Client: My target is a YdhG-like domain-containing protein from Campylobacterota: MQFDKDMNSNQAELFLEVRDFIILQIEKQGLHVKEKFSENITSYFSEEYQSGFCYLITKDDYVHIGWFRGAKFYDKIDLLFGKGKTIRGQKVTILDEIQKEAISFYIKQTEILLIENDKIQKTKQLLKGK

The starting nanobody is: QVQLVESGGGLVQAGDSLRLACAASGITGSIFIMGWFRQAPGKEREYIARINLGTGRTYYADSVKGRYTISRDNAKNTAYLQMNSLKPEDTANYYCAARTYSRLGNTVSITEYWGQGTQVTVSS

Predicted complex (target, then binder):
């Protein structure tokens, strides 16, 4: 699993700092976090919405955060990169106050999008029938 | 049950060297960091050195950089601290610490263990 590779990497301590901060920020929104392990990434999901916030992976010199809905964020902090249809990356070399503010803001942006999607799904079910 | 046992402390003169060892036993997860703290009388604990057991990467506090070397023997779950050019200011109780992780299905446990300490006294 990728988690074991991250824990055996040079960035293991930074990885845990970023991981713990993400979990804390999601829980501050009143949500229960599910951590999902795969061979390629470790991902963070809301149990309430059954939908993901982000994934983590270590690189040689930083921790990479992949925001699943990052393409839809209002990125006022301007830390996101990538050109994909939905996902945006964030490069964390140190978990300073700027990075913490960004992570907190992107978690809130994700929650807004999850709430909106939930409303859309409920509306679709009402339109299909009674 | 996890135990960290420090050894190699003692009384030495300024300019001398000492080698501390920290042997970990009873590990139920994976140790990913081992390190050393010290605490002089009336002072806060100082994190002085650590080593990543997966990669061998090291960190040193400025107070000991260039004089201390941390190393590992993963086969023995042991970390060593080579202390050279000792000064009276290095007099302290030296504590080994280890951080472990385990992953059981969807649950991760991160745990930190501490040794009992070994005294190092450097006379002028």
């Amino acid at each position: 699993m990728q988690f074991d590779k991250d824990m055996n990497s040079n960035q293991a301590e930074l990885f845990l700092e970023v991981r713990d901060f993400i979990i804390l920020q999601i829980e501050k929104q009143g949500l229960h976090v599910k951590e999902k392990f795969s061979e390629n990434i470790t991902s963070y999901f809301s149990e309430e919405y059954q939908s993901g916030f982000c994934y983590l992976i270590t690189k040689d010199d930083y921790v990479h955060i992949g925001w699943f809905r990052g393409a839809k964020f209002y990125d006022k902090i301007d830390l996101l990169f990538g050109k994909g249809k939905t996902i945006r990356g964030q490069k964390v070399t140190i978990l300073d106050e700027i990075q913490k503010e960004a992570i907190s803001f992107y978690i809130k942006q994700t929650e807004i999008l999850l709430i909106e999607n939930d409303k859309i799904q409920k509306t679709k079910q009402l339109l299909k029938g009674k | 049950q996890v135990q960290l046992v420090e050894s190699g402390g003692g009384l030495v003169q300024a300019g001398d060297s000492l080698r501390l060892a920290c042997a970990a036993s009873g590990i139920t997860g994976s140790i990913f960091i081992m390190g050393w703290f010290r605490q002089a009388p009336g002072k806060e604990r100082e994190y002085i050195a650590r080593i990543n057991l997966g990669t061998g990467r090291t960190y040193y506090a400025d107070s000991v950089k260039g004089r201390y070397t941390i190393s590992r023997d993963n086969a023995k779950n042991t970390a060593y601290l080579q202390m050279n050019s000792l000064k009276p200011e290095d007099t302290a109780n030296y504590y080994c610490a280890a951080r472990t992780y385990s992953r059981l299905g969807n649950t991760v446990s991160i745990t930190e263990y501490w040794g009992q300490g070994t005294q190092v006294t450097v006379s002028s």

Where do they meet?

Consultant: The target offers a largely helical site with hydrophobic Phe3, Met7, Leu16 and Phe37, charged Asp4, Glu13 and Arg19, and a Ser9–Asn10 loop. The binder's CDR1 lies against target Met7, Glu13 and Leu16, CDR2 meets the loop and Glu13, and CDR3 spans Phe3, Asp4, Arg19 and Phe37. Numbering is sequential along each chain, with no antibody scheme. All structures and outcomes are computed, and none is measured.

Client: What happens with the binder mutations Arg57His, Arg99Ser and Tyr101Arg?

Consultant: Predicted affinity is far lower, and no reliable pose emerges. Binder Tyr101 had covered target Phe3 and Met7 and hydrogen-bonded to Asp4, while binder Arg57 met target Asn10 and binder Arg99 was peripheral. Replacing a ring with a charge beside hydrophobic residues may hurt, but that effect isn't isolated.

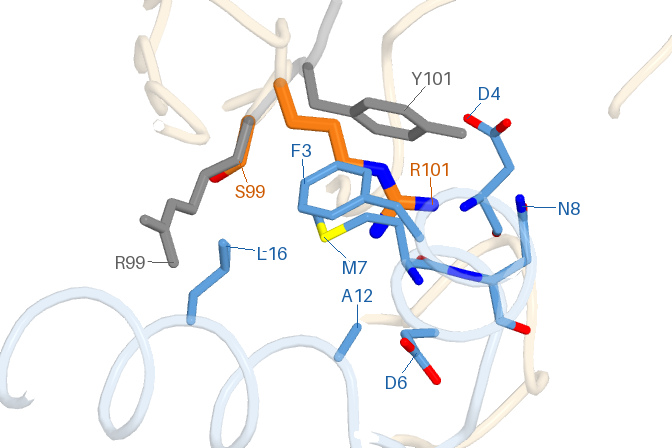
Tyr101Arg and Arg99Ser overlaid on the earlier pose, with old side chains gray, new ones orange, and target residues including Phe3, Met7 and Leu16 blue. Throughout, dashed lines are the polar contacts of just the one model drawn; the description keeps to bonds found in a majority of the models.

Client: And Thr107Val in CDR3?

Consultant: It is predicted to be harmless, with no gain, so the starting design stays. Neither threonine nor the similarly shaped valine holds a steady contact with the target.

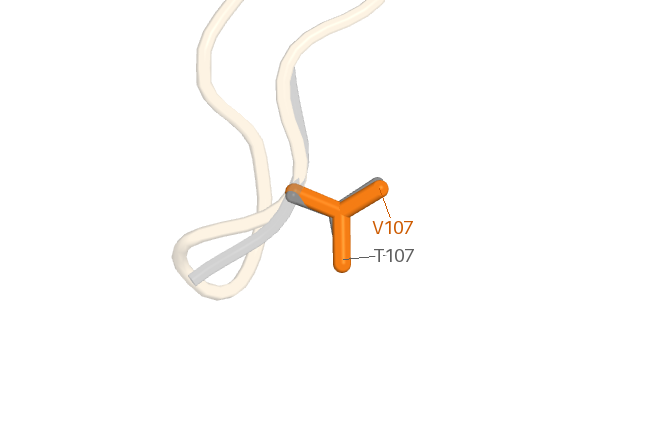
Thr107Val, with no target residue near enough to draw.

Client: What about Arg57Lys, Tyr101Trp and Gly105Lys?

Consultant: This variant is a better predicted binder and becomes the running best. Binder Trp101 gives up the hydrogen bond but rests against target Phe3, Asp4 and Met7. Binder Lys57 still meets target Asn10, and binder Lys105 grazes target Phe37. The broader ring may help, though the mutations share the credit.

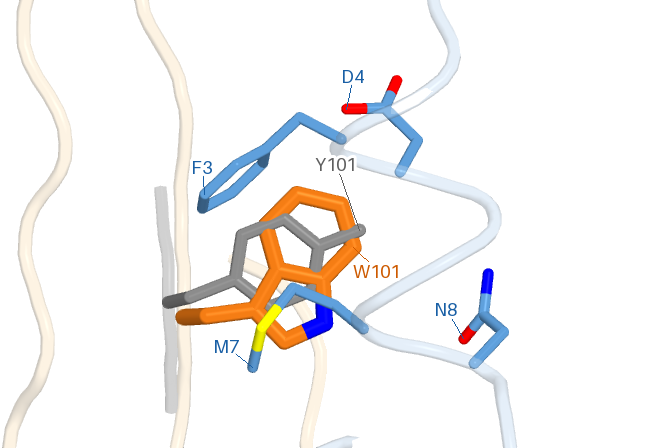
Tyr101Trp beside target Phe3, Asp4 and Met7.

Client: From there, Trp101Tyr, Arg103Tyr and Val108Ile?

Consultant: Predicted affinity is about level, so none is kept. Both tyrosines hydrogen-bond to target Asp4, and CDR3 adds hydrogen bonds to target Glu35 and Arg19. Losing binder Arg103's salt bridge to target Asp4 may offset these additions.

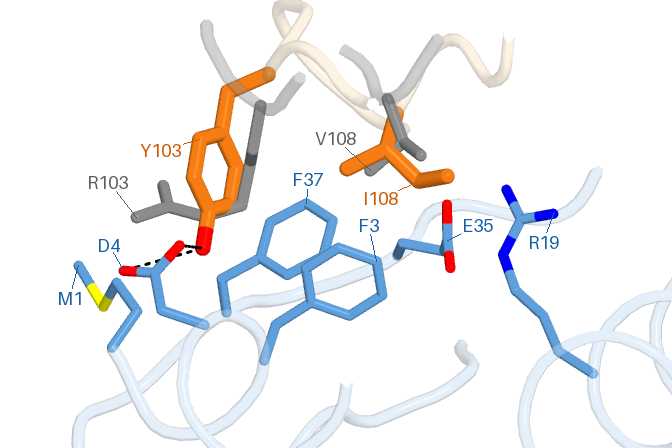
Arg103Tyr and Val108Ile among target Phe3, Asp4, Arg19, Glu35 and Phe37.

Client: How do Thr55Gln, Trp101Asn and Ile110Val fare?

Consultant: They bring a predicted loss. Binder Gln55 trades a hydrogen bond with target Asn10 for one with the Asn8 backbone, and binder Val110 still reaches target Leu16. At binder position 101, small, polar asparagine keeps only target Met7, so uncovering Phe3 is a plausible cost.

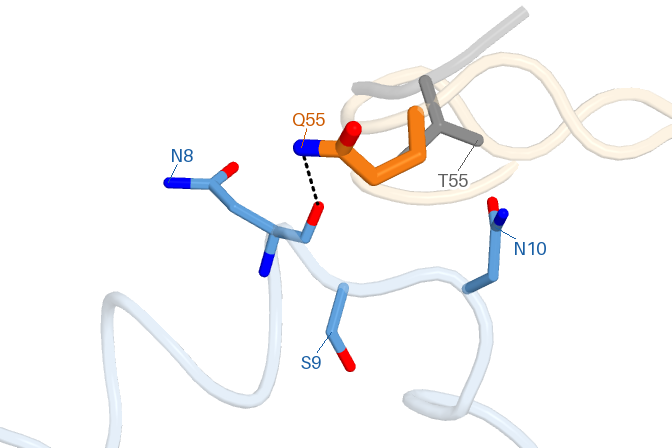
Thr55Gln beside target Asn8, Ser9 and Asn10.

Client: What does Arg103Ile do alone?

Consultant: Predicted affinity is lower. Isoleucine retains target Phe3 and Phe37 but loses Met1 and the salt bridge to Asp4, suggesting that arginine's reach or charge matters in this design.

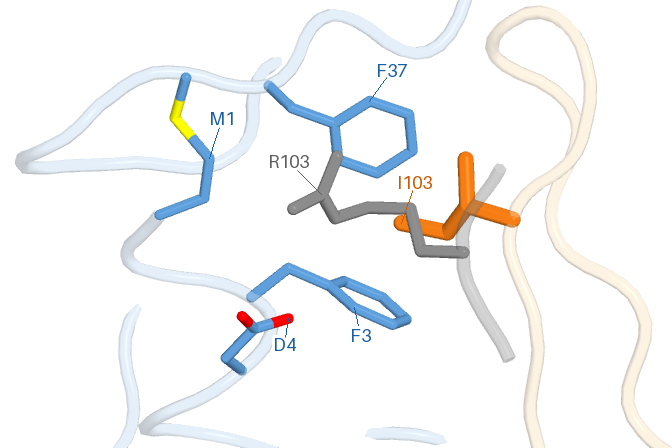
Arg103Ile with target Met1, Phe3, Asp4 and Phe37.

Client: And Trp101Phe, Asn106Gly and Val108Ile?

Consultant: The result is a much poorer predicted binder, with no dependable pose. Binder Asn106 only brushed target Phe37, and the other swaps are conservative, so the old contacts explain little. Glycine might make CDR3 too flexible.

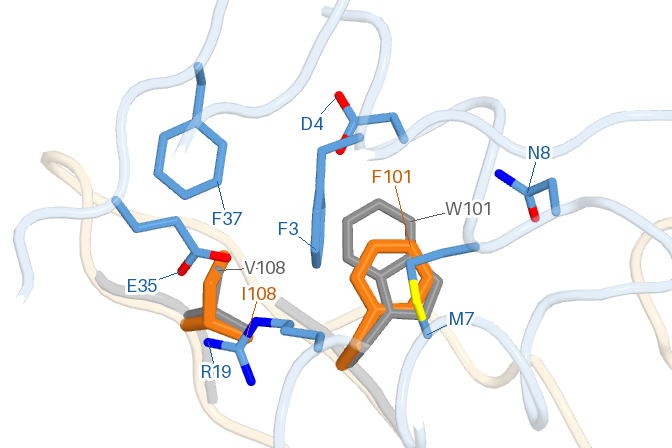
Val108Ile and Trp101Phe near target Phe3, Met7, Arg19 and Phe37.

Client: What of Arg50Asn, Thr55Leu and Trp101Asp?

Consultant: Together they are predicted to be very harmful, and the pose becomes uncertain. They remove the side chains that formed a salt bridge with target Glu13, hydrogen-bonded to Asn10 and covered Phe3 and Met7. The new aspartate might also repel target Asp4.

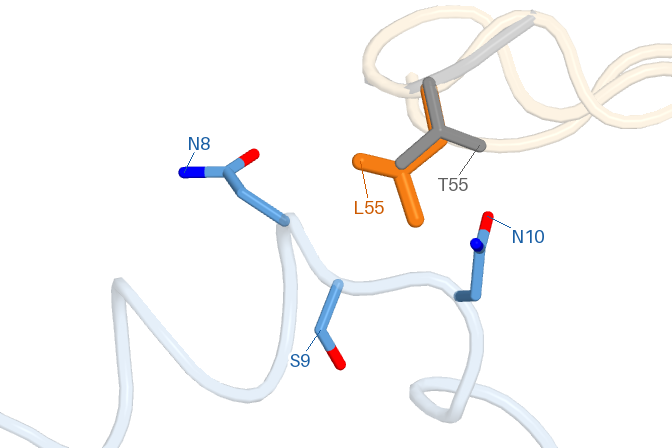
Thr55Leu overlaid on the earlier pose, by target Asn8, Ser9 and Asn10.

Client: How about Asn52Tyr, Trp101Ser and Arg103Ile?

Consultant: That is a large predicted loss, and the binder cannot be placed reliably. Binder Asn52 had hydrogen-bonded to the backbone of target Ser9. Removing it along with tryptophan's ring and the salt bridge to target Asp4 probably weakens both CDR2 and CDR3.

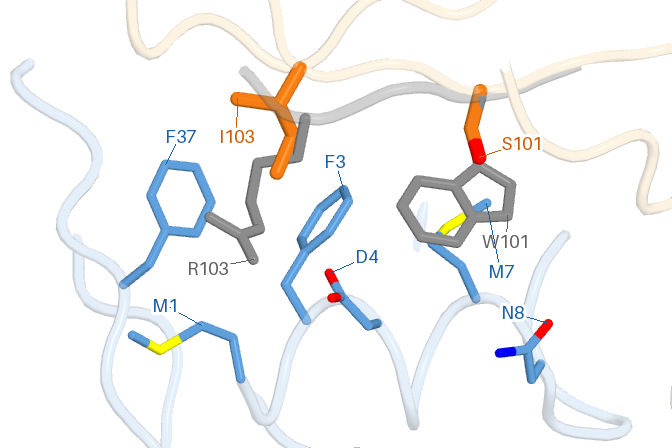
Arg103Ile and Trp101Ser overlaid on the earlier pose, near target Phe3, Asp4, Met7 and Phe37.

Client: And Lys57His, Trp101Tyr and Val108His?

Consultant: Predicted affinity is much lower, again without a trustworthy pose. Tyrosine has been tolerated at 101, which casts suspicion on the histidines. Binder Val108 sat against target Phe3, Arg19 and Phe37, where a polar ring may fit badly, but the change beside target Asn10 could also matter.

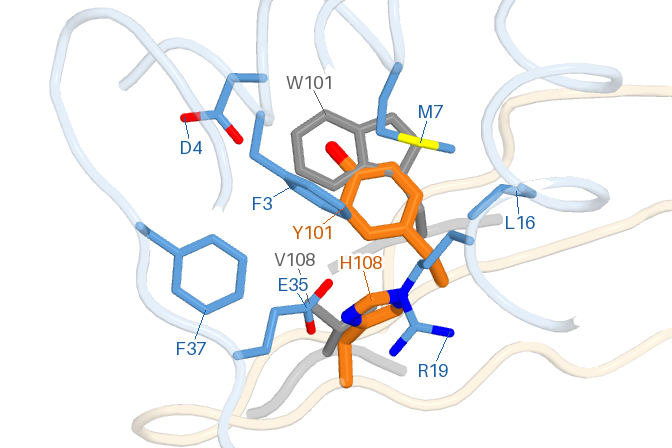
Val108His and Trp101Tyr among target Phe3, Met7, Arg19 and Phe37.

Client: What about Asn52Leu in CDR2?

Consultant: It is predicted to be helpful and joins the running best. The hydrogen bond to target Ser9 goes, and leucine instead nestles against Asn10 and Glu13. Polar side chains have carbon stems too, and covering them seems worth more here. Elsewhere, binder Asn106 settles against target Phe37, while binder Phe32 and Arg103 lose touch with target Ala12 and Phe3, respectively.

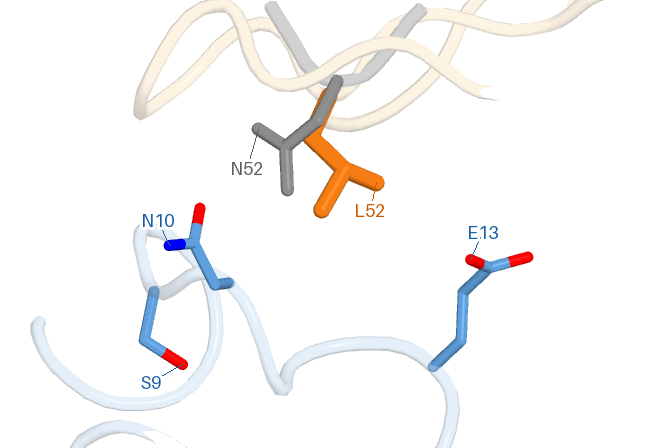
Asn52Leu beside target Ser9, Asn10 and Glu13.

Client: Then Ile33Ala, Thr55Lys and Val108Leu?

Consultant: This variant is a poorer predicted binder. Binder Ala33 scarcely reaches target Glu13, binder Lys55 lacks the hydrogen bond to target Asn10, and binder Leu108 loses target Phe37. A new salt bridge from binder Arg99 to target Glu13 apparently cannot compensate.

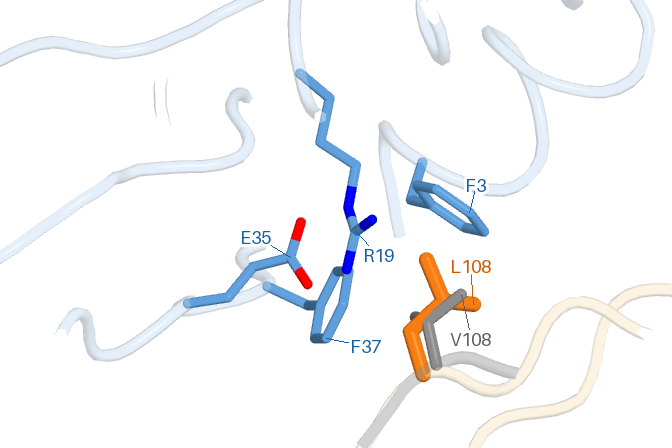
Val108Leu with target Phe3, Arg19, Glu35 and Phe37.

Client: What comes of Trp101Tyr, Arg103Ile and Leu104Ile?

Consultant: They give a predicted gain and are all carried forward. Binder Tyr101 restores the hydrogen bond to target Asp4, binder Ile103 lies against target Phe3 and Phe37, and binder Ile104 makes no lasting contact. Arg103Ile alone was a predicted loss, but here tyrosine may take over as target Asp4's partner, and arginine had already lost target Phe3. No single mutation can claim the gain.

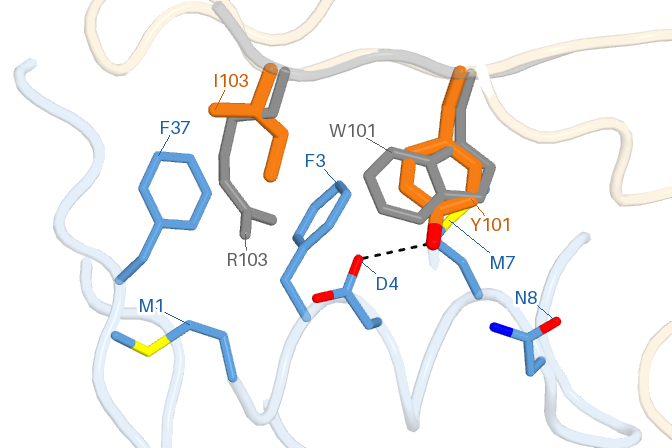
Trp101Tyr and Arg103Ile beside target Phe3, Asp4, Met7 and Phe37.

Client: And Ile33Phe, Tyr101Phe and Ile103Phe?

Consultant: Predicted affinity is far lower. The rings keep much the same neighbours, but the hydrogen bond to target Asp4 disappears and binder Val108 loses target Arg19. Leaving that aspartate unpartnered and adding bulk may both hurt, though the contacts hardly explain so large a drop.

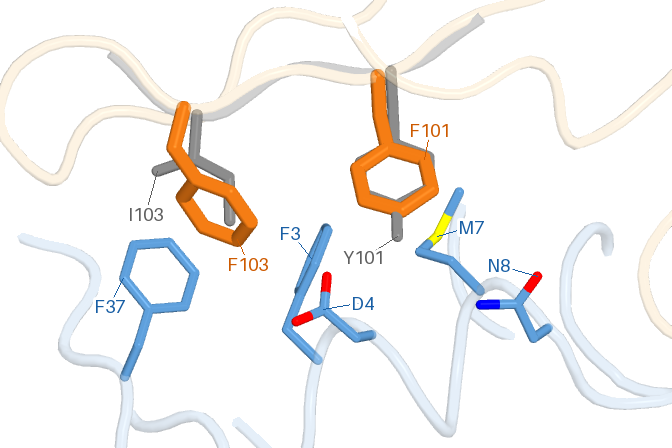
Tyr101Phe and Ile103Phe near target Phe3, Asp4, Met7 and Phe37.

Client: What does Thr55Gln do by itself?

Consultant: It is predicted to be neutral and isn't kept. Glutamine stays against target Ser9 and Asn10 without threonine's hydrogen bond, suggesting that bond is dispensable.

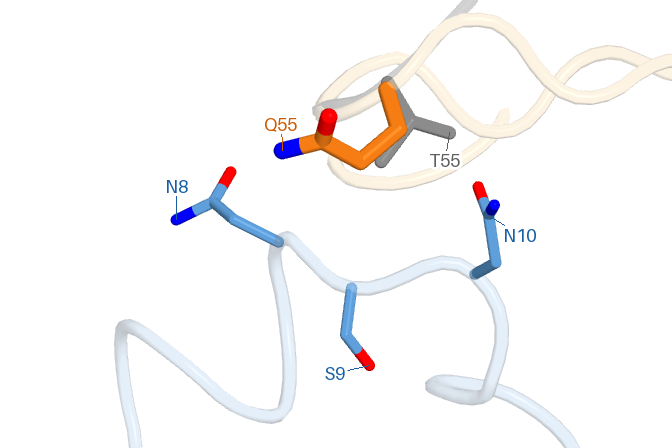
Thr55Gln with target Asn8, Ser9 and Asn10.

Client: How about Phe32Tyr, Leu52Tyr and Thr111Ser?

Consultant: The combination is predicted to be harmful. Target Glu13 gains a hydrogen bond from binder Tyr32 and a salt bridge from binder Arg99, but loses its salt bridge with binder Arg50 and its contact with position 52. The original partners may suit it better. Binder position 111 has no steady contact either way.

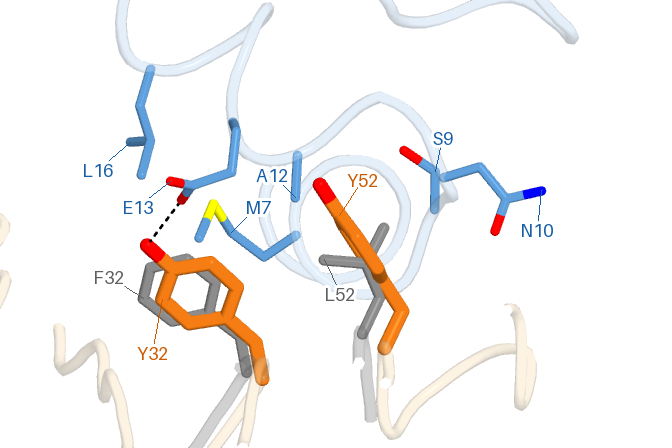
Phe32Tyr and Leu52Tyr among target Met7, Asn10, Glu13 and Leu16.

Client: Which design is best overall?

Consultant: The one carrying Asn52Leu, Arg57Lys, Arg103Ile, Leu104Ile and Gly105Lys, with tyrosine back at 101. It is a far better predicted binder than the start, with a confidently modelled interface: QVQLVESGGGLVQAGDSLRLACAASGITGSIFIMGWFRQAPGKEREYIARILLGTGKTYYADSVKGRYTISRDNAKNTAYLQMNSLKPEDTANYYCAARTYSIIKNTVSITEYWGQGTQVTVSS

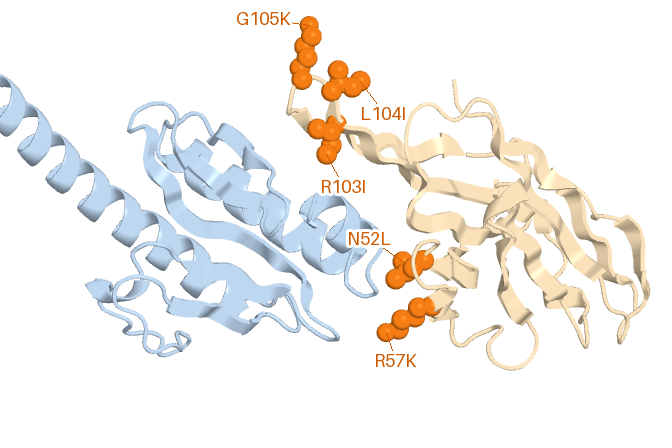
The final complex, with the target pale blue, the binder pale orange and side chains that differ from the start as orange spheres.

Client: So what does this target want from a binder?

Consultant: The predictions favor hydrophobic cover for target Phe3, Met7 and Phe37, plus a polar partner for Asp4. On the binder, that means Tyr101 with Ile103, or Trp101 with Arg103, alongside a branched residue such as valine at 108. Binder Phe32 and Ile110 cover target Leu16.

Around target Asn10 and Glu13, they favor binder Leu52, the only predicted gain traced to a single mutation. Binder Ile33 and the Arg50 salt bridge appear worth keeping, while position 55 accepts threonine or glutamine.

They disfavor small or charged residues at 101, histidines at 57 or 108, tyrosine at 52, and leaving target Asp4 unpartnered, though most of these warnings come from combined mutations. Extra hydrogen bonds alone do not ensure higher predicted affinity.